# Fitting an antibody to chorismate mutase

How does a binder grip a surface where acids and bases sit side by side, interrupted by small nonpolar patches? Covering a charge strips away its water, and a partner for one charge may repel its neighbor. That is the problem an antibody Fv faces on these helices and loops of bacterial chorismate mutase.

Target: MTEENPLLALRDKISALDEKLLALLAERRGLAVEVGKAKLASHRPVRDIDRERDLLERLMTIGKRHNLDAHYITRLFQLIIEDSVLTSKPCCSSI

Starting Fv: VH: QVQLLESGAELARPGASVKLSCKASGYTFTEYSIQWVRQRPGQGLEWIGAINPYDGDTRYSQKFKGKATLTADTSSSTASMQLSSLASEDSAVYYCARIYFEYDYWGQGTSVTVSS VL: DIQMTQSPSSLSASLGGKVTITCKANQDIFVLLAWYQHKPGKGPRLLIYYASRLQSGISSRFSGSGSGRDYSFSISNLEPEDAATYYCLQLFKRSLTFGGGTKLEIK

Predicted starting complex, target first:
Amino acid sequence: MTEENPLLALRDKISALDEKLLALLAERRGLAVEVGKAKLASHRPVRDIDRERDLLERLMTIGKRHNLDAHYITRLFQLIIEDSVLTSKPCCSSI
Amino acid sequence: QVQLLESGAELARPGASVKLSCKASGYTFTEYSIQWVRQRPGQGLEWIGAINPYDGDTRYSQKFKGKATLTADTSSSTASMQLSSLASEDSAVYYCARIYFEYDYWGQGTSVTVSS
Amino acid sequence: DIQMTQSPSSLSASLGGKVTITCKANQDIFVLLAWYQHKPGKGPRLLIYYASRLQSGISSRFSGSGSGRDYSFSISNLEPEDAATYYCLQLFKRSLTFGGGTKLEIK
């Protein structure tokens, strides 16, 4: 019977979570593309900072429940939201 | 380049109304709310309210409900604030601004003077 | 109904010195706070956003920190041009709230 190295076991768990995290980010990005298509069809603006502000309020509430630092949430979701704005534009990807 | 160009100085009598304008350029006008801010002489900055130019949704500071009315015209990329029932305490510099963290831009300010 | 209590209301300091200004919210604002400089005849200038992030083009002599309800802003190595009124602004709610302001004089 071999004993597991506790550090290696924890690193494996983190790696598994990282795969799930990336899969969720990819799914979220796909939804941002679909939102962009709907906005184009309805002549809505690509960006809506009032909705982004409402999103940040919700994310901060969720983050507090999970003991996540507010500075961490601002940095993480600044990247995510800016990517979503870019991917929701009609010609976001070029050749 | 983002610019917010405010209308010129106003001189008004007590009880009158004035309409201040804020013409936006250099960005998609419907993406960002326009904020309005006041500074009376010797006083601090006061938030008045905001308007979303896409749907016309407004928010007002409780102090300014009934005093200020915010509108936006997407065809001219212009936000406007009407101040009604002017009194001497409404004499101030009024700013329009686009305030969203690092995406921060201010007009030059419009002076309103109410004199009896 | 977010209220911001800024202190002190005024202060005077020497060139090359350091000053610290505080803002306290009546509820958690989750670091969604900005610091502004305002000089007579000019529009307010953003210095710090997200409580601690330096705006592009602003000197690193300006800094901010804090979390929850309690926030601080500092200016190091004071210069004559730093004479101004400084304001915090909460951006957690769509109804924005300025602090009362701090008038800084350089002697």
């Amino acid at each position: 019977m071999t004993e597991e190295n506790p550090l290696l076991a924890l690193r494996d768990k983190i790696s598994a979570l990282d795969e799930k995290l990336l899969a969720l980010l990819a799914e979220r990005r796909g939804l941002a593309v679909e939102v962009g298509k709907a906005k184009l069809a309805s002549h809505r603006p690509v960006r809506d900072i009032d909705r982004e502000r409402d999103l940040l309020e919700r994310l901060m509430t969720i983050g507090k429940r999970h003991n996540l630092d507010a500075h961490y949430i601002t940095r993480l979701f600044q990247l995510i939201i800016e990517d979503s704005v870019l991917t929701s534009k009609p010609c976001c990807s070029s050749i | 380049q983002v610019q917010l160009l405010e209308s010129g100085a106003e001189l008004a009598r007590p009880g009158a109304s004035v309409k201040l304008s804020c013409k936006a350029s250099g960005y998609t006008f419907t993406e960002y709310s326009i904020q309005w801010v006041r500074q009376r002489p010797g006083q601090g900055l006061e938030w008045i309210g905001a308007i979303n130019p896409y749907d016309g949704d407004t928010r007002y500071s409780q102090k300014f409900k009934g005093k200020a009315t915010l509108t936006a015209d997407t065809s001219s990329s212009t936000a406007s604030m009407q101040l009604s029932s002017l009194a001497s305490e409404d004499s101030a510099v009024y700013y329009c601004a686009r305030i969203y963290f690092e995406y921060d831009y201010w007009g030059q300010g419009t002076s309103v003077t109410v004199s009896s | 109904d977010i209220q911001m209590t800024q202190s002190p209301s005024s202060l005077s300091a020497s060139l090359g010195g350091k000053v610290t200004i505080t803002c306290k919210a009546n509820q958690d604002i989750f670091v969604l706070l900005a610091w502004y400089q305002h000089k007579p005849g000019k529009g307010p200038r953003l210095l710090i956003y997200y409580a601690s992030r330096l705006q592009s083009g602003i000197s690193s002599r300006f800094s901010g920190s804090g979390s929850g309800r309690d926030y601080s802003f500092s200016i190091s190595n004071l210069e004559p041009e730093d004479a101004a009124t400084y304001y915090c602004l909460q951006l957690f709610k769509r109804s924005l709230t300025f602090g009362g302001g701090t008038k800084l004089e350089i002697k």

All structures and binding effects here are model predictions, and experiments might disagree. H: and L: mark the binder's heavy and light chains, each numbered sequentially; unprefixed residues are the target's. Every step modifies the incumbent, the best design so far.

## The helical face and its edges

What does H:F101H + L:L32M + L:Y50E + L:R53F do?

Result: It ranks far lower than the start. H:His101 trades nonpolar contact with Leu56 for a hydrogen bond to Gln78. Packing against Met60 and Thr74 fades, and L:Phe53 cannot keep arginine's hydrogen bonds to Thr74 and Gln78. Any of these losses could matter.

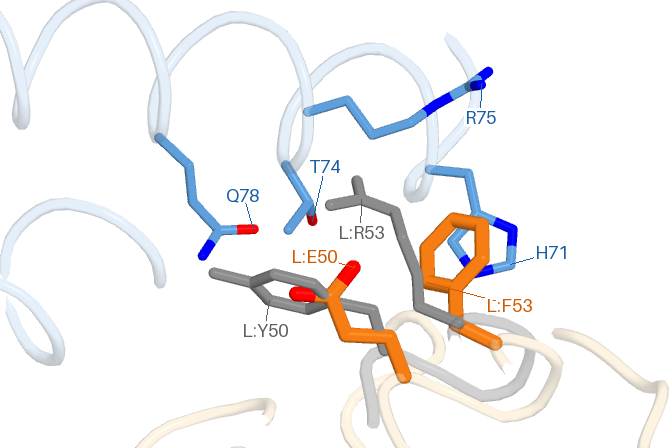
L:R53F and L:Y50E near His71, Thr74, Arg75 and Gln78, with old side chains gray, new ones orange and target residues blue. These views use one predicted model apiece and draw its polar contacts as dashes; only those that persist from model to model count as bonds in the text.

How does H:N52D + L:L91F fare?

Result: Predicted binding is much weaker, and no reliable pose emerges. H:Asn52 hydrogen-bonds to Asp50, so an aspartate there plausibly brings repulsion, though the bulkier L:Phe91 may also contribute.

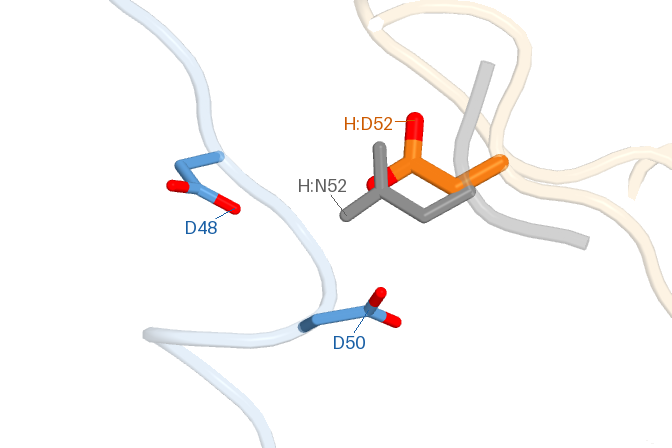
H:N52D beside Asp48 and Asp50.

What about larger side chains, with H:Y32W + L:L32F?

Result: This pair is predicted to bind more tightly and becomes the incumbent. H:Trp32 stays against Ile49, while L:Phe32 reaches Leu56 as well as Met60. Fuller coverage of nonpolar surface is a likely reason.

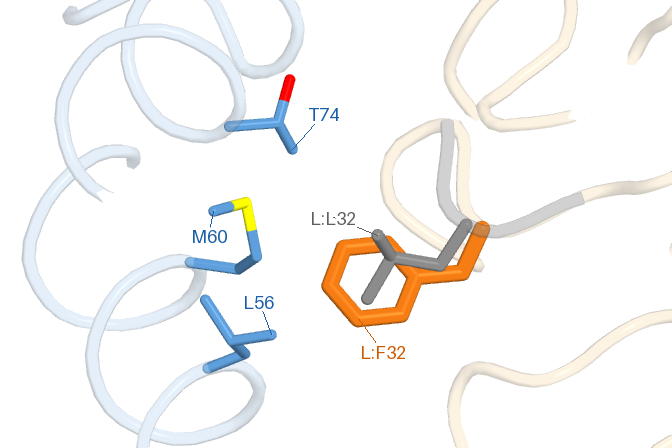
L:L32F with Leu56, Met60 and Thr74.

Where does L:Y50N + L:A51L + L:R53Y + L:R94N land?

Result: It comes out far behind in the prediction. L:Leu51 and L:Tyr53 settle against His71, but hydrogen bonds to Thr74 and Gln78 disappear. Neutral L:Asn94 offers only hydrogen bonds in place of salt bridges to Asp50 and Asp54.

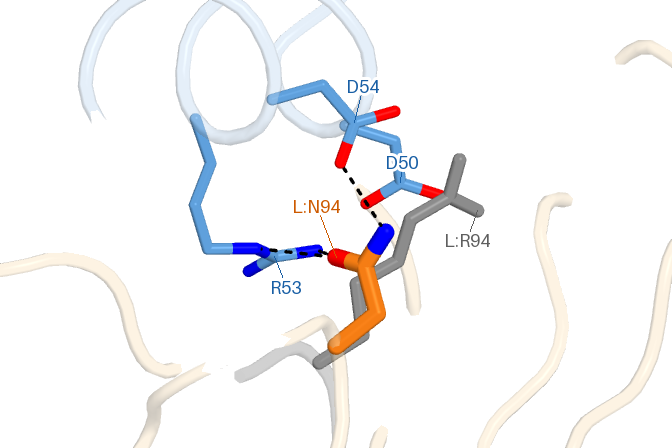
L:R94N among Asp50, Arg53 and Asp54.

What follows from H:Y103S + L:F32Y?

Result: The step is predicted to weaken binding greatly. With no dependable pose, we can only infer that serine falls short of Glu82, or that the added hydroxyl is unwelcome beside Leu56 and Met60.

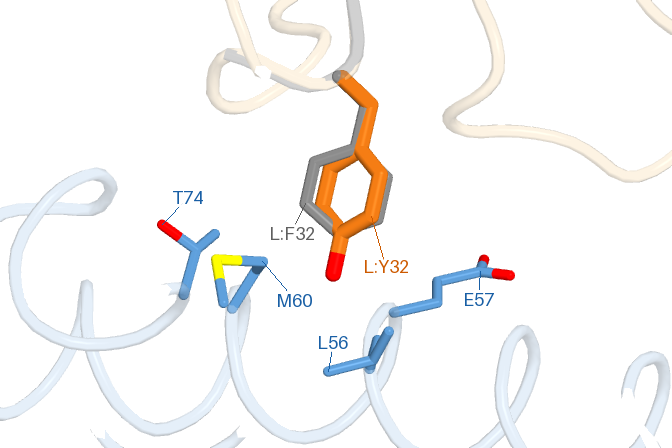
L:F32Y overlaid on the incumbent's pose, near Leu56, Glu57 and Met60.

## The Pro45 loop, Met60 and the aspartates

How does H:T30W + L:F30Y + L:Y50N + L:F92T compare?

Result: It ranks higher, and all four changes carry forward. H:Trp30 lies along His43, Arg44 and Pro45, where threonine only grazes the proline. L:Asn50 takes over hydrogen bonding to Gln78 from H:Glu102 and L:Arg53. The gains apparently outweigh reduced packing by L:Tyr30 and L:Thr92.

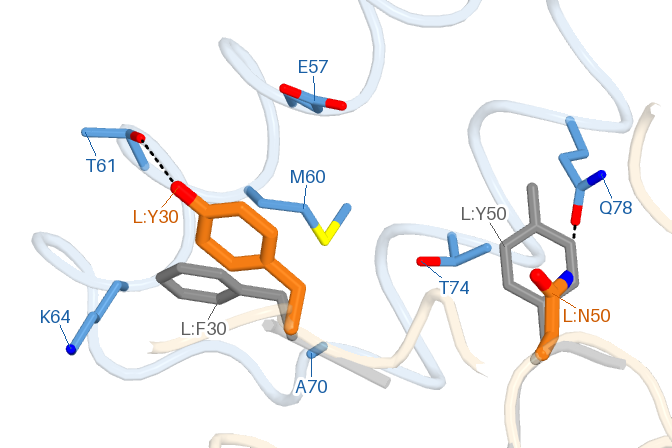
L:F30Y and L:Y50N with Met60, Lys64, Thr74 and Gln78.

What happens with H:Y54R + L:R94W?

Result: The variant ranks far lower and cannot be placed with confidence. H:Arg54 would probably face the like-charged Arg44, and L:Trp94 cannot form salt bridges with the aspartates.

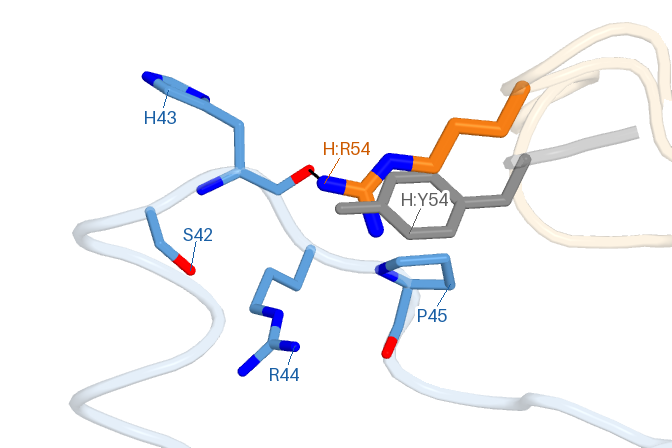
H:Y54R near His43, Arg44 and Pro45.

And two tyrosines, H:W32Y + L:R94Y?

Result: These are predicted to impair binding severely. H:Tyr32 retains its packing and even hydrogen-bonds to Arg47, but L:Tyr94 abandons the salt bridges and merely brushes Asp54. H:Asn52 also loses its bond to Asp48.

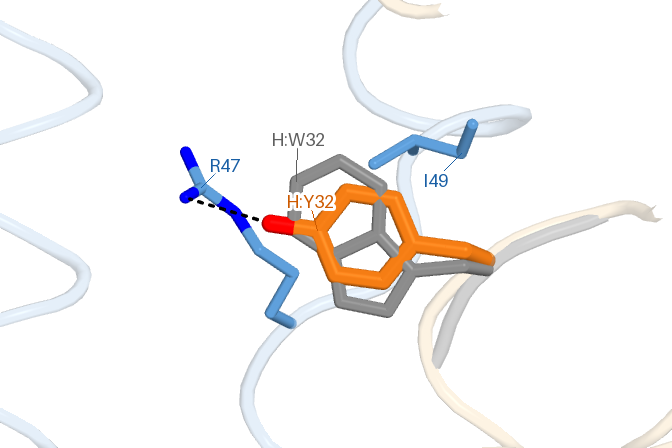
H:W32Y beside Arg47 and Ile49.

What if rings become branched side chains, in H:Y54I + L:Y30V?

Result: The design falls far behind in the prediction. L:Val30 still meets Met60, but H:Ile54 loses Arg44, and the nearby tryptophans lose His43 and Arg47. The tyrosine may support the fit along this whole loop.

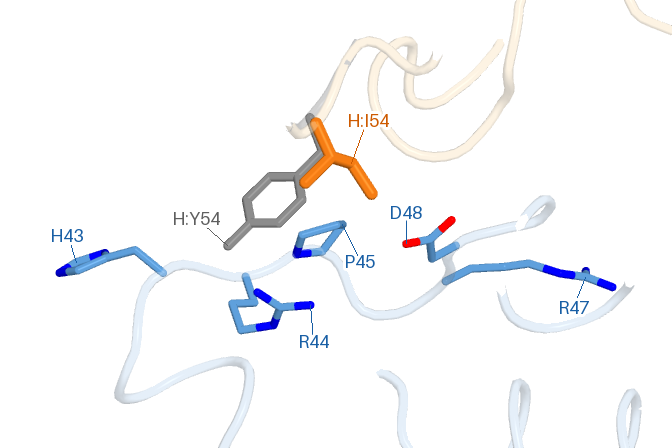
H:Y54I with Arg44, Pro45 and Asp48.

Which way does H:Y103F + L:R94Y go?

Result: It ranks lower. Either ring at H:103 scarcely reaches Glu82, so the lost salt bridges of L:Arg94 are the likelier cause. The steeper drop when L:R94Y accompanies H:W32Y hints that H:Trp32 matters too.

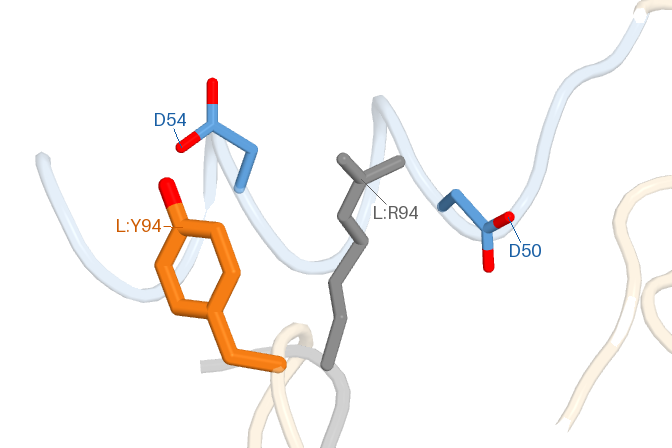
L:R94Y beside Asp50 and Asp54.

What does one more carbon at each site do, in H:S33T + L:V31L?

Result: The variant is predicted to bind far more weakly. L:Leu31 gains Met60 but leaves Thr74. H:Thr33 loses serine's hydrogen bond to Asp50, while H:Asn52 loses its bonds to Asp48 and Asp50, suggesting a polar network with little spare room.

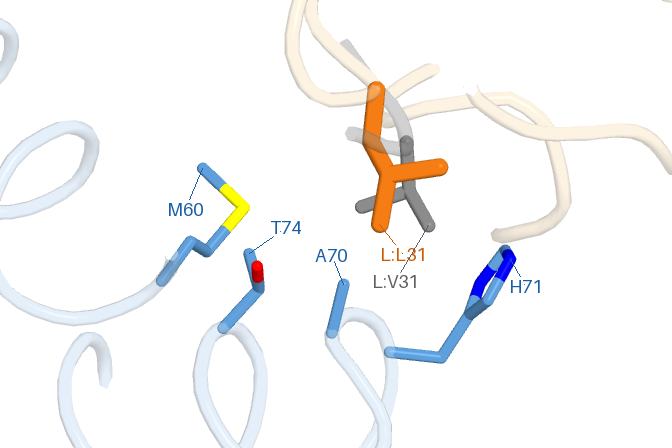
L:V31L among Met60, Ala70, His71 and Thr74.

How about H:W30T + L:S52F + L:K93G + L:S95L?

Result: It comes out behind in the prediction. L:Phe52 gains packing against His71, L:Gly93 preserves the backbone bond to Glu57, and L:Leu95 makes no lasting contact. The retreat of H:Thr30 from His43 and Arg44 is the most visible cost.

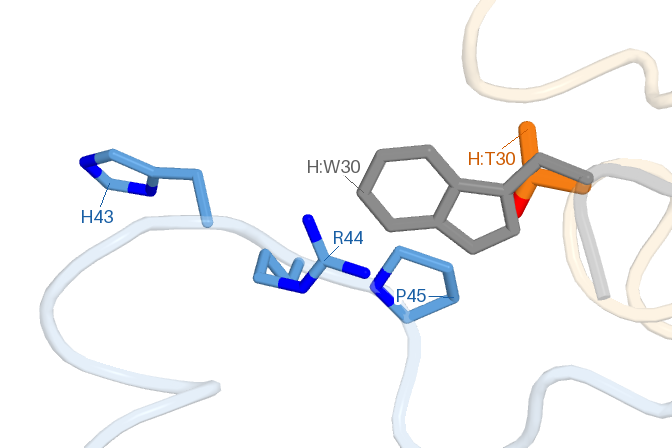
H:W30T along His43, Arg44 and Pro45.

What if starting residues return, through H:W30T + H:W32Y + L:Y30F + L:T92F?

Result: The reversal is predicted to weaken binding. The light chain regains contacts with Lys64 and Glu57, yet H:Thr30 again misses His43 and Arg44. That fits a role for H:Trp30 without isolating it.

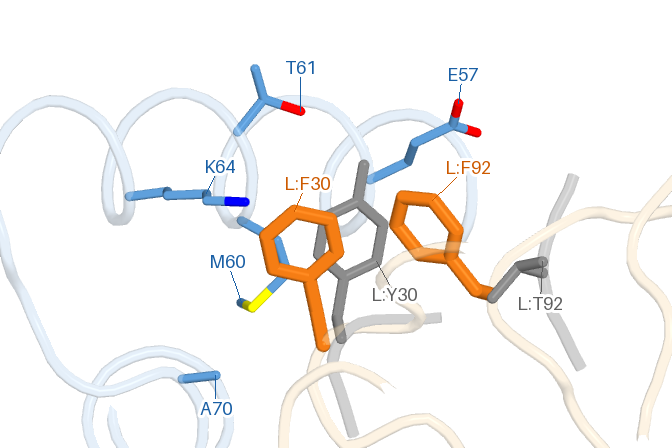
L:Y30F and L:T92F near Glu57, Met60 and Lys64.

## Around Arg53 and Glu82

What comes of adding charges with H:Y103K + L:L91E?

Result: The pair is predicted to strengthen binding and joins the incumbent. Two residues that previously skim the target now form salt bridges, H:Lys103 with Glu82 and L:Glu91 with Arg53. The latter pair also shares a backbone hydrogen bond. Either change, or both, may supply the gain.

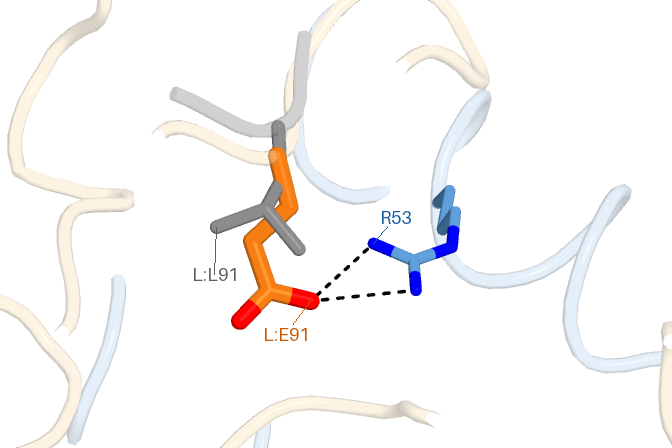
L:L91E beside Arg53.

Where does H:Y54Q + H:Y100G leave us?

Result: The design ranks far lower. Glycine removes a ring that rests against Ile49, Glu52 and Arg53 and hydrogen-bonds to Glu52. H:Gln54 loses Arg44, and neighboring loop contacts fade as they do with isoleucine.

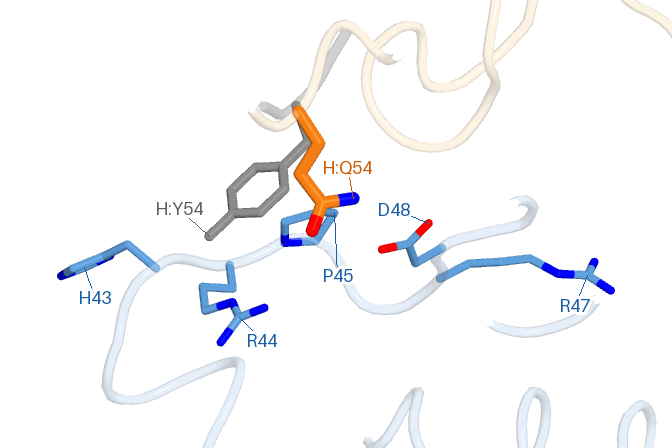
H:Y54Q near Arg44, Pro45 and Asp48.

What would you expect from H:W30E + H:F101Q + L:R53K + L:R94K?

Result: It is predicted to bind much more weakly. H:Gln101 bonds to Gln78 and L:Lys94 pairs with Asp54, but the departing rings take their contacts with His43, Arg44 and Leu56 along. New polar links seem unable to repay that packing.

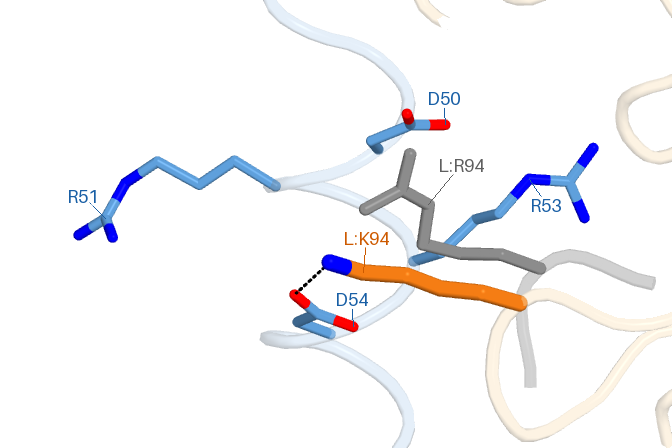
L:R94K among Asp50, Arg51, Arg53 and Asp54.

## The whole interface

The best design carries H:T30W + H:Y32W + H:Y103K + L:F30Y + L:L32F + L:Y50N + L:L91E + L:F92T. It ranks far higher than the start, with a confidently predicted interface.

Final Fv: VH: QVQLLESGAELARPGASVKLSCKASGYTFWEWSIQWVRQRPGQGLEWIGAINPYDGDTRYSQKFKGKATLTADTSSSTASMQLSSLASEDSAVYYCARIYFEKDYWGQGTSVTVSS VL: DIQMTQSPSSLSASLGGKVTITCKANQDIYVFLAWYQHKPGKGPRLLIYNASRLQSGISSRFSGSGSGRDYSFSISNLEPEDAATYYCLQETKRSLTFGGGTKLEIK

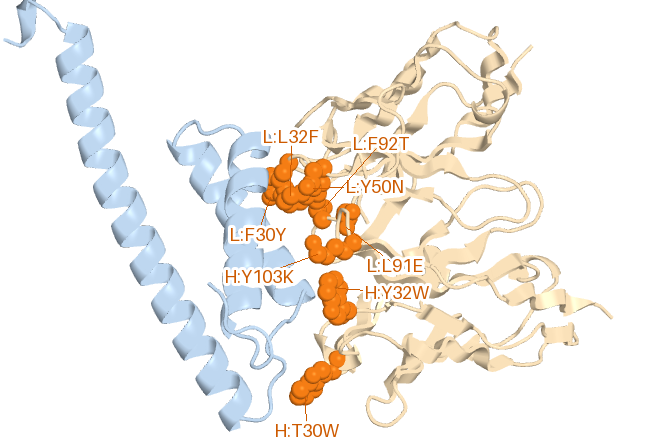
The final complex, with the target pale blue, the binder pale orange and side chains that differ from the start as orange spheres.

So what does this target want? Every step combines changes, so individual preferences remain inferences. The predictions favor broad aromatics over the His43–Ile49 stretch: H:Trp30, H:Trp32, H:Tyr54 and H:Tyr100. Over Leu56 and Met60 they favor nonpolar rings, H:Phe101 and L:Phe32.

On the polar surface, they favor small neutral hydrogen-bond donors, H:Ser33 and H:Asn52, at Asp50, and opposite charges for Glu82 and Arg53, supplied by H:Lys103 and L:Glu91. They also favor keeping L:Arg94 beside Asp50. Every variant replacing it ranks lower, although its salt bridges are absent from the final model and so may not be the whole explanation.

The predictions argue against shrinking the loop-facing rings, making the Leu56 and Met60 partners H:Phe101 and L:Phe32 more polar, and pressing extra bulk or negative charge against Asp50.